# Swapping side chains on a minibinder for a bacterial DUF1643 domain-containing protein

Target sequence: MQRIDLSLTMSSLQPWRHSEARFSPCGAYRYRLWRIWGEGEPQRRLCMIMLNPSTADEFKNDPTVERCCRRARMWGYDRLDVVNIFALRSTDPQGLYLCDDPVGEDNDAAILEAAREADLAVAAWGNHGRLGGRGGHVLAMLKSAGVELHAFKLSQVGEPVHPLYQPYSALPQPL

Starting binder: QELSPEEAALKRQSELADAAIDEFPETGIELEEEELPITLGEMVVRKYGMTVEEAMSFFGLSPEHQEELRRRLAQ

Co-folded model of the target and the binder:
């Protein structure tokens, strides 16, 4: 893992140069969102694997993605990929419990692709990851694929904590 | 470079939240993950000038936590 130099004085983030999002055809699922700040190739890539999409898209951040973008730049990454263990777009985690398929048909593939391409992959989905054993499934899948996952820390119930509440000085560690 | 009002609000809220999140470890208080949003929400409102509505939205408070935040701030 490349050494990361953190600075809290990076509050004046540069706009990304490019961003895209991959949605299901019906729009109910967001499988992948990415931001690119670097010019040319190769890019240093951070992958954040969180719970489920809220309101961010290729044009705008929500609070979580805003802090993830700042982390990516402070840590020296040229590209951020956001994927989620549930692809269902919902601003309320209870929506995950009410939906027959909160994961989404293409979500395992999207997670695997983004995590394999990343220079650092961070698990950060919180305690709701226990729904349907989904967190455990994603961990097993990525381990089987040879992906080295990191996390800020594990909660008391054993899930990797969500990044919104973590200080920028917190660095992810190998799981 | 000009930010939309929405973008400017998010940047300001993120800076206020950053201050609270950085201060919280110094308190020495250990909280479960489920308790962090309400405690940080209270801190940003009381100490850092975020409005109650902004804090509830920024930290994604559940309806139960929104009611509790209002209750705490009424004291």
């Amino acid at each position: 893992m490349q050494r990361i130099d953190l600075s809290l004085t990076m509050s004046s983030l540069q706009p990304w140069r490019h961003s895209e999002a991959r949605f299901s055809p019906c729009g109910a699922y967001r499988y992948r969102l990415w931001r690119i700040w670097g010019e040319g190739e190769p890019q240093r890539r951070l992958c954040m694997i969180m719970l489920n999409p809220s309101t961010a898209d290729e044009f705008k951040n929500d609070p979580t993605v805003e802090r993830c973008c700042r982390r990516a730049r402070m840590w020296g990454y040229d590209r951020l990929d956001v994927v989620n263990i549930f692809a269902l777009r919902s601003t309320d985690p209870q929506g995950l419990y009410l939906c027959d398929d909160p994961v989404g048909e293409d979500n395992d593939a999207a997670i695997l692709e983004a995590a394999r391409e990343a220079d650092l992959a961070v698990a950060a989905w919180g305690n709701h990851g226990r729904l349907g054993g989904r967190g455990g499934h994603v961990l097993a899948m990525l381990k089987s694929a040879g992906v080295e996952l990191h996390a800020f820390k594990l909660s008391q119930v054993g899930e990797p904590v969500h990044p919104l509440y973590q200080p920028y000085s917190a660095l992810p560690q190998p799981l | 470079q000009e930010l939309s009002p929405e973008e400017a609000a998010l940047k300001r809220q993120s800076e206020l939240a950053d201050a609270a999140i950085d201060e919280f470890p110094e308190t020495g208080i250990e909280l479960e993950e489920e308790e962090l949003p309400i405690t940080l929400g209270e801190m940003v409102v009381r100490k850092y000038g975020m409005t109650v509505e902004e804090a509830m939205s920024f930290f994604g408070l559940s309806p139960e936590h929104q009611e509790e935040l209002r209750r705490r701030l009424a004291q």

Every structure here, and every verdict on whether a swap helps, hurts or preserves binding, comes from computation rather than measurement.

## L to M at position 10, K to S at position 11

These swaps likely make the candidate a much looser binder than the template, the best design so far. In the binder's first helix, L10 lies against the target's N61, D62, P63 and E66, while M10 keeps only D62 and P63. Position 11 only grazes the target either way. Branched leucine may fill this patch better, though the paired swaps share the blame.

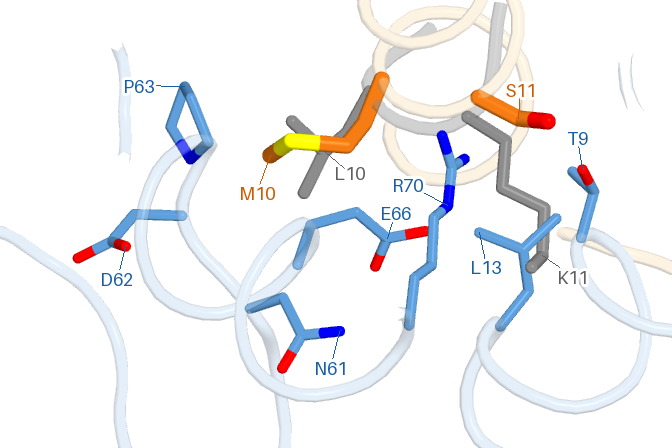
Positions 10 (L to M) and 11 (K to S) near target N61, D62, P63 and E66, with old side chains gray, new ones orange and target residues blue. In every panel, a dashed line is a polar contact in that particular model; the text counts only contacts that most of the models share.

## K to E at position 11, F to M at position 58

This pair leaves the predicted hold on the target far looser. The template's F58, in the third helix, rests on target P63 and L164. The candidate has no reliable placement, so its contacts are unknown. Losing the aromatic ring could matter, as could reversing the charge at 11.

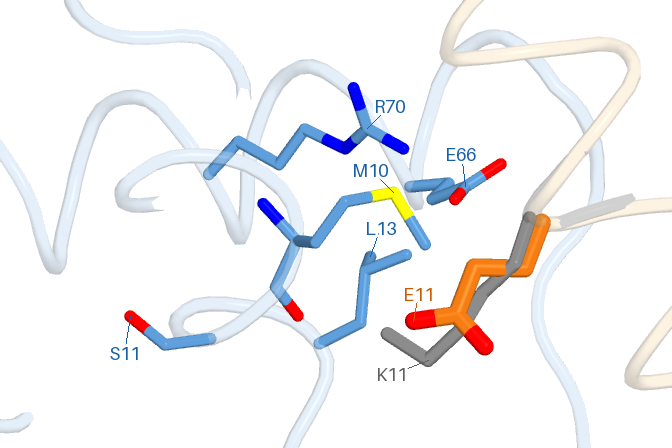
K to E at position 11, with target S11, E66 and R70.

## E to R at position 15, E to F at position 33

With these swaps, predicted binding drops sharply. Binder E33, in the second helix, hydrogen-bonds to the backbone of target N127 and H162 and touches V161. Phenylalanine's side chain cannot make those bonds and merely leans on N127. R15 only brushes the target's like-charged R70.

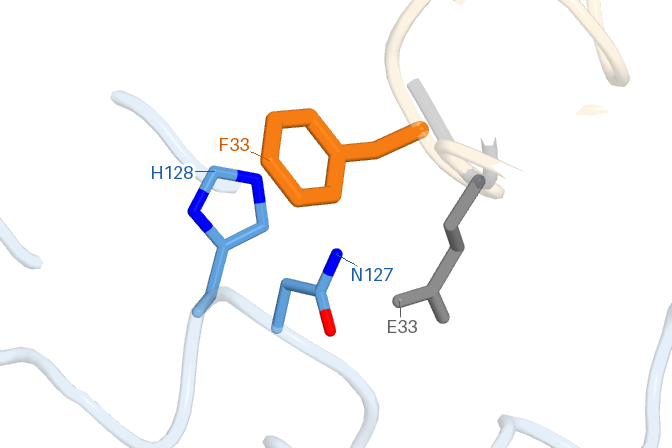
E to F at position 33 beside target N127 and H128, with the old binder laid onto the new pose.

## Q to G at position 1, E to I at position 6

Compared with the template, this pair is predicted to reduce affinity greatly. Q1 has no lasting contact, E6 just skims target K60, and neither replacement engages the target. Farther off, binder E33 loses target V161, and binder F59 loses L164 and its bond to Y165. The local contacts don't explain why.

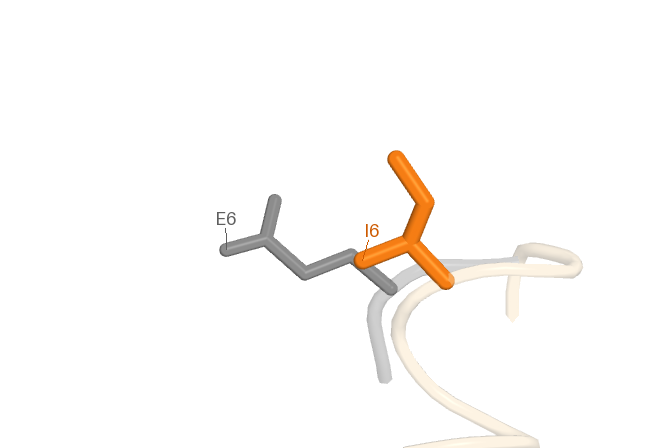
E to I at position 6, with the old binder laid onto the new pose and no target residue close enough to draw.

## E to F at position 33

Due to this swap alone, the modelled interaction is badly undermined. No dependable pose emerges, so the swap is harmful even without R15. The likely reason is that the target's backbone at N127 and H162 needs a polar partner, which a ring cannot supply.

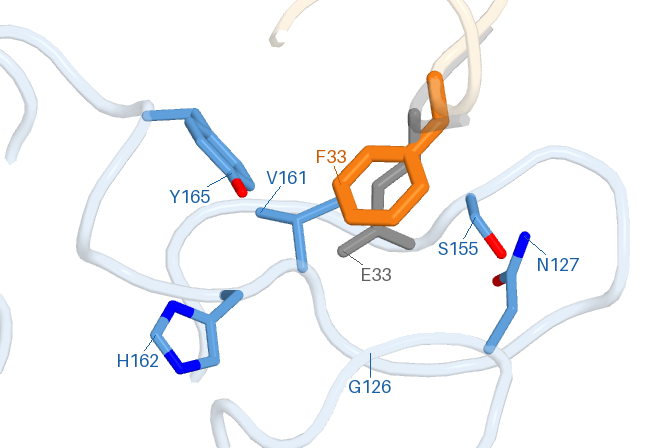
E to F at position 33, with target N127, V161 and H162.

## F to L at position 59

This swap likely makes a much looser binder. F59, in the third helix, nestles against target L164 and Y165. Leucine keeps the backbone hydrogen bond to Y165 but loses the packing. The binder also shifts, pulling its L10 off target N61, D62 and P63. Being hydrophobic is apparently not enough here, and the ring's shape may matter.

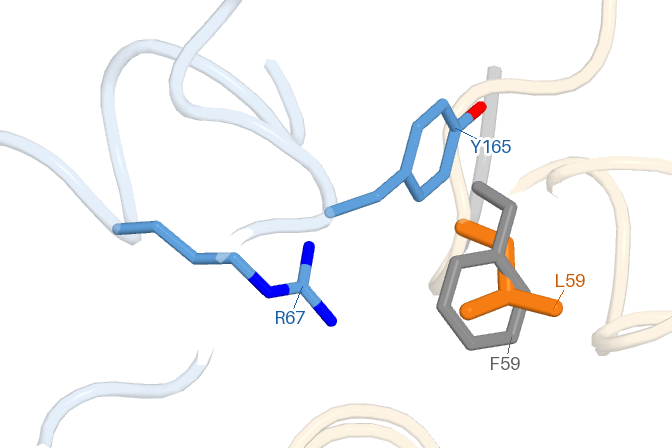
F to L at position 59 near target R67 and Y165, with the old binder laid onto the new pose.

## I to V at position 21

Valine leaves the predicted hold looser. I21, in the first helix, sits against target R67, Q166 and P167. The shorter side chain trades R67 for Y165, while binder F59 loses its backbone bond to Y165. Isoleucine's size and shape seem the better fit.

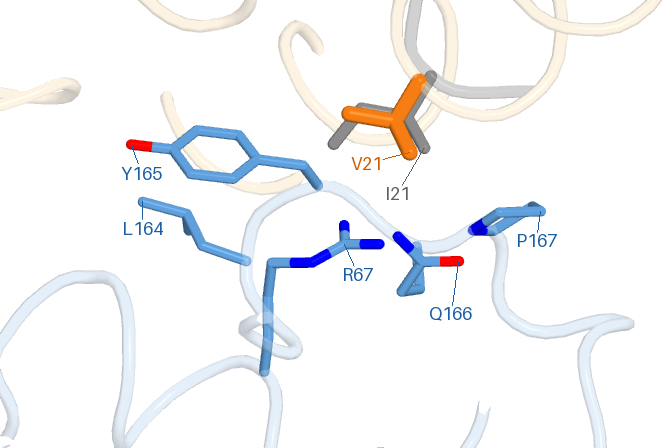
I to V at position 21, with target R67, Y165, Q166 and P167.

## P to N at position 37

With asparagine here, predicted binding falls steeply. Binder P37 joins L36 and L40 of the second helix in covering target Y165. The candidate cannot be placed with confidence. A polar amide probably suits that ring poorly, and proline may also help shape the helix.

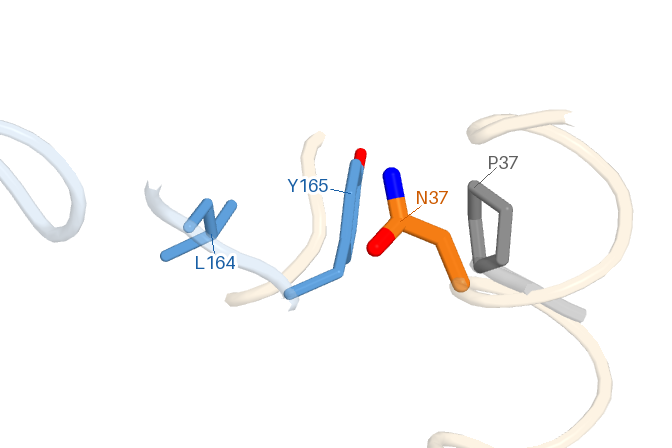
P to N at position 37 near target L164 and Y165, with the candidate laid onto the template's pose.

## D to E at position 18, F to I at position 59

Together these are predicted to cut affinity heavily. Binder D18 forms salt bridges with target R67 and R70 and a hydrogen bond with Y168. Glutamate keeps the charge but lengthens the reach, while isoleucine removes the ring at 59. With no trustworthy pose and no test of either alone, their effects can't be separated.

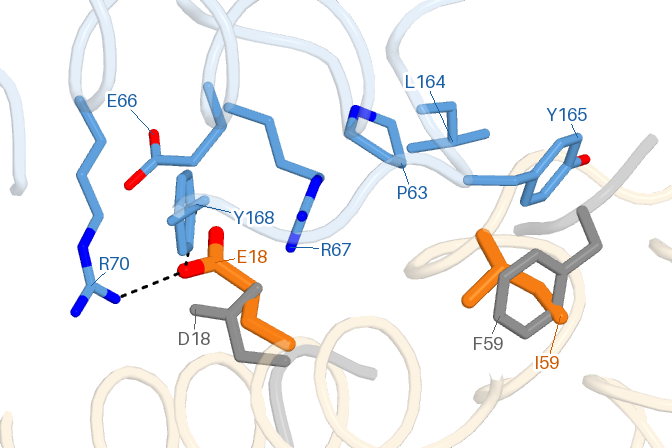
D to E at position 18 and F to I at position 59, with target R67, R70, L164, Y165 and Y168.

## E to T at position 34

Due to this swap, the computed interaction is severely weakened. Binder E34 hydrogen-bonds to target N127, whereas threonine makes no lasting contact, presumably because it is too short. Its neighbor E33 also loses its grip on target V161 and H162.

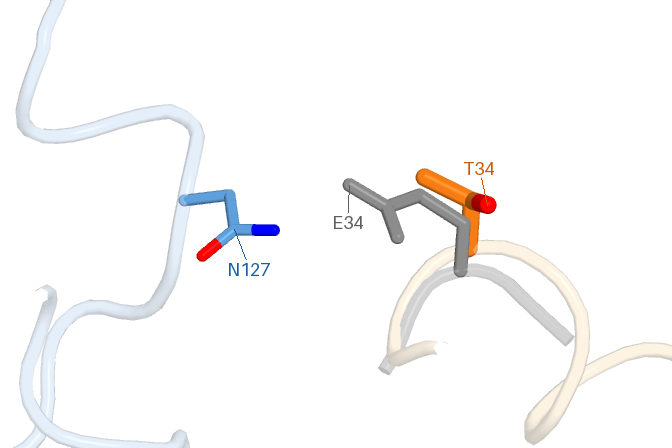
E to T at position 34, with target N127.

## E to S at position 15, F to I at position 59

This pair likely makes a far looser binder. Again there is no credible pose. The template's E15 hardly meets the target, so suspicion falls on losing F59's packing against target L164 and Y165. That fits the leucine result, though serine isn't cleared.

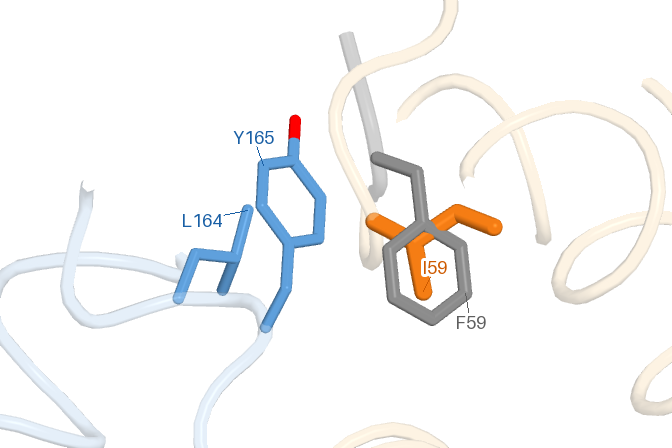
F to I at position 59 near target L164 and Y165, with the candidate laid onto the template's pose.

## D to Q at position 22

Glutamine leaves the predicted hold much tighter, and this candidate becomes the template. D22, in the first helix, only skims target P167 and Y168, but Q22 settles against P167. A longer, neutral side chain plausibly suits that nonpolar ring better.

The binder also shifts. Its S14 gains hydrogen bonds to target R67 and Y168, and its E15 gains a salt bridge to R70, while D18 gives up its R70 bridge and a bond to Y168. The benefit may come partly from this reseating.

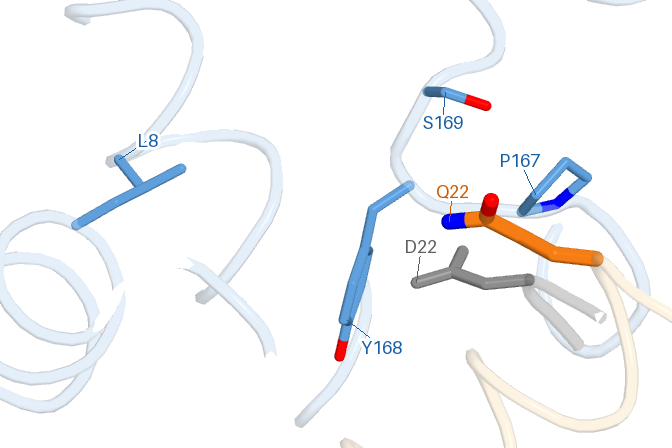
D to Q at position 22, with target P167 and Y168.

## S to T at position 14, P to A at position 25

With this pair, predicted binding goes up, and both swaps join Q22 in the template. T14 exchanges serine's hydrogen bonds for packing on target E66 and R70. P25 has no stable contact in the Q22 template, whereas A25 touches target P167.

The pose moves again, restoring binder D18's links to target R70 and Y168, though binder K11 now sits near the like-charged R70. Threonine's extra methyl or alanine's ease in a helix could be responsible, but neither is tested alone.

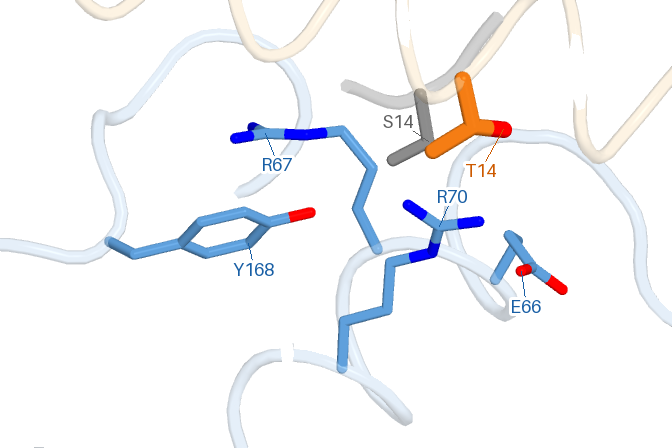
S to T at position 14, with target E66, R67, R70 and Y168.

## D to P at position 18

Against the updated template, proline is predicted to reduce affinity drastically. No reliable pose remains. Proline removes the charge that pairs with target R67 and R70, and it tends to break helices. Since the glutamate candidate also fares badly, albeit with a second swap, aspartate's exact geometry may count too.

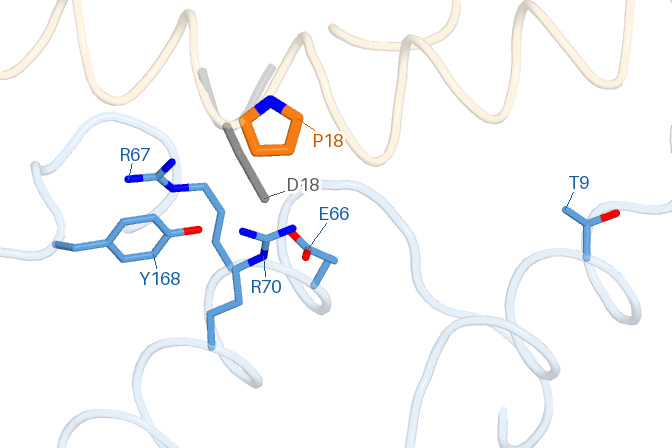
D to P at position 18, with target R67, R70 and Y168.

## I to H at position 21, F to W at position 59

Due to these swaps, the modelled interaction is deeply undermined, and the template stays. Its I21 lies against target R67, Y165, Q166 and P167, and its F59 against L164 and Y165. The candidate finds no convincing placement. Histidine is more polar and tryptophan bulkier, so either could spoil a close fit.

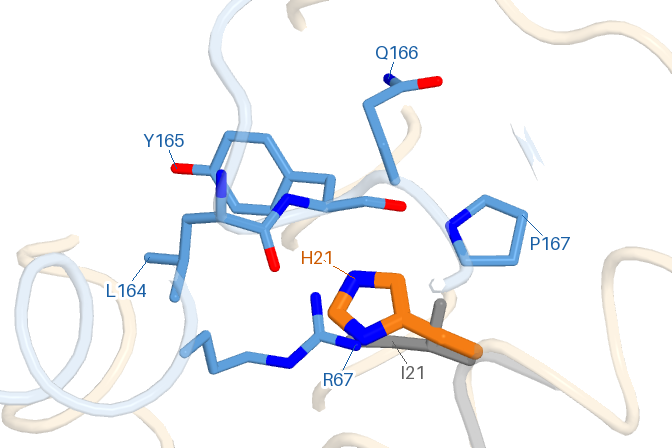
I to H at position 21 near target R67, Y165, Q166 and P167, with the candidate laid onto the template's pose.

## The resulting design

The best design carries S to T at position 14, D to Q at position 22 and P to A at position 25. It is predicted to bind far better than the start, with a confidently modelled interface.

Final binder: QELSPEEAALKRQTELADAAIQEFAETGIELEEEELPITLGEMVVRKYGMTVEEAMSFFGLSPEHQEELRRRLAQ

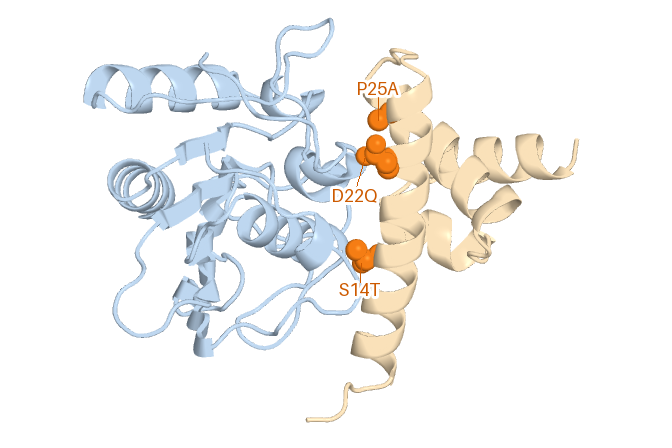
The whole final complex, with the target pale blue, the binder pale orange and side chains that differ from the start as orange spheres.

## What this target wants

The predictions favor nonpolar cover around target Y165, supplied by binder I21, L36, P37, L40 and F59. Phenylalanine at 59 and isoleucine at 21 beat every alternative tried. Binder L10 and F58 add hydrophobic contact at target P63.

They also favor well-placed acids: aspartate at 18 for target R67, R70 and Y168, and glutamate at 33 for the backbone of N127 and H162. Glutamate at 34 is preferred to threonine, although its bond to N127 is absent from the final model. That model also pairs binder K11 with target E66, and binder E30 with target K153.

The predicted gains come from neutral side chains along the first helix: glutamine at 22, whose own contact fades in the final pose, then threonine at 14 together with alanine at 25. The predictions argue against proline at 18, a ring at 33, a polar amide at 37 and smaller side chains at 21 or 59.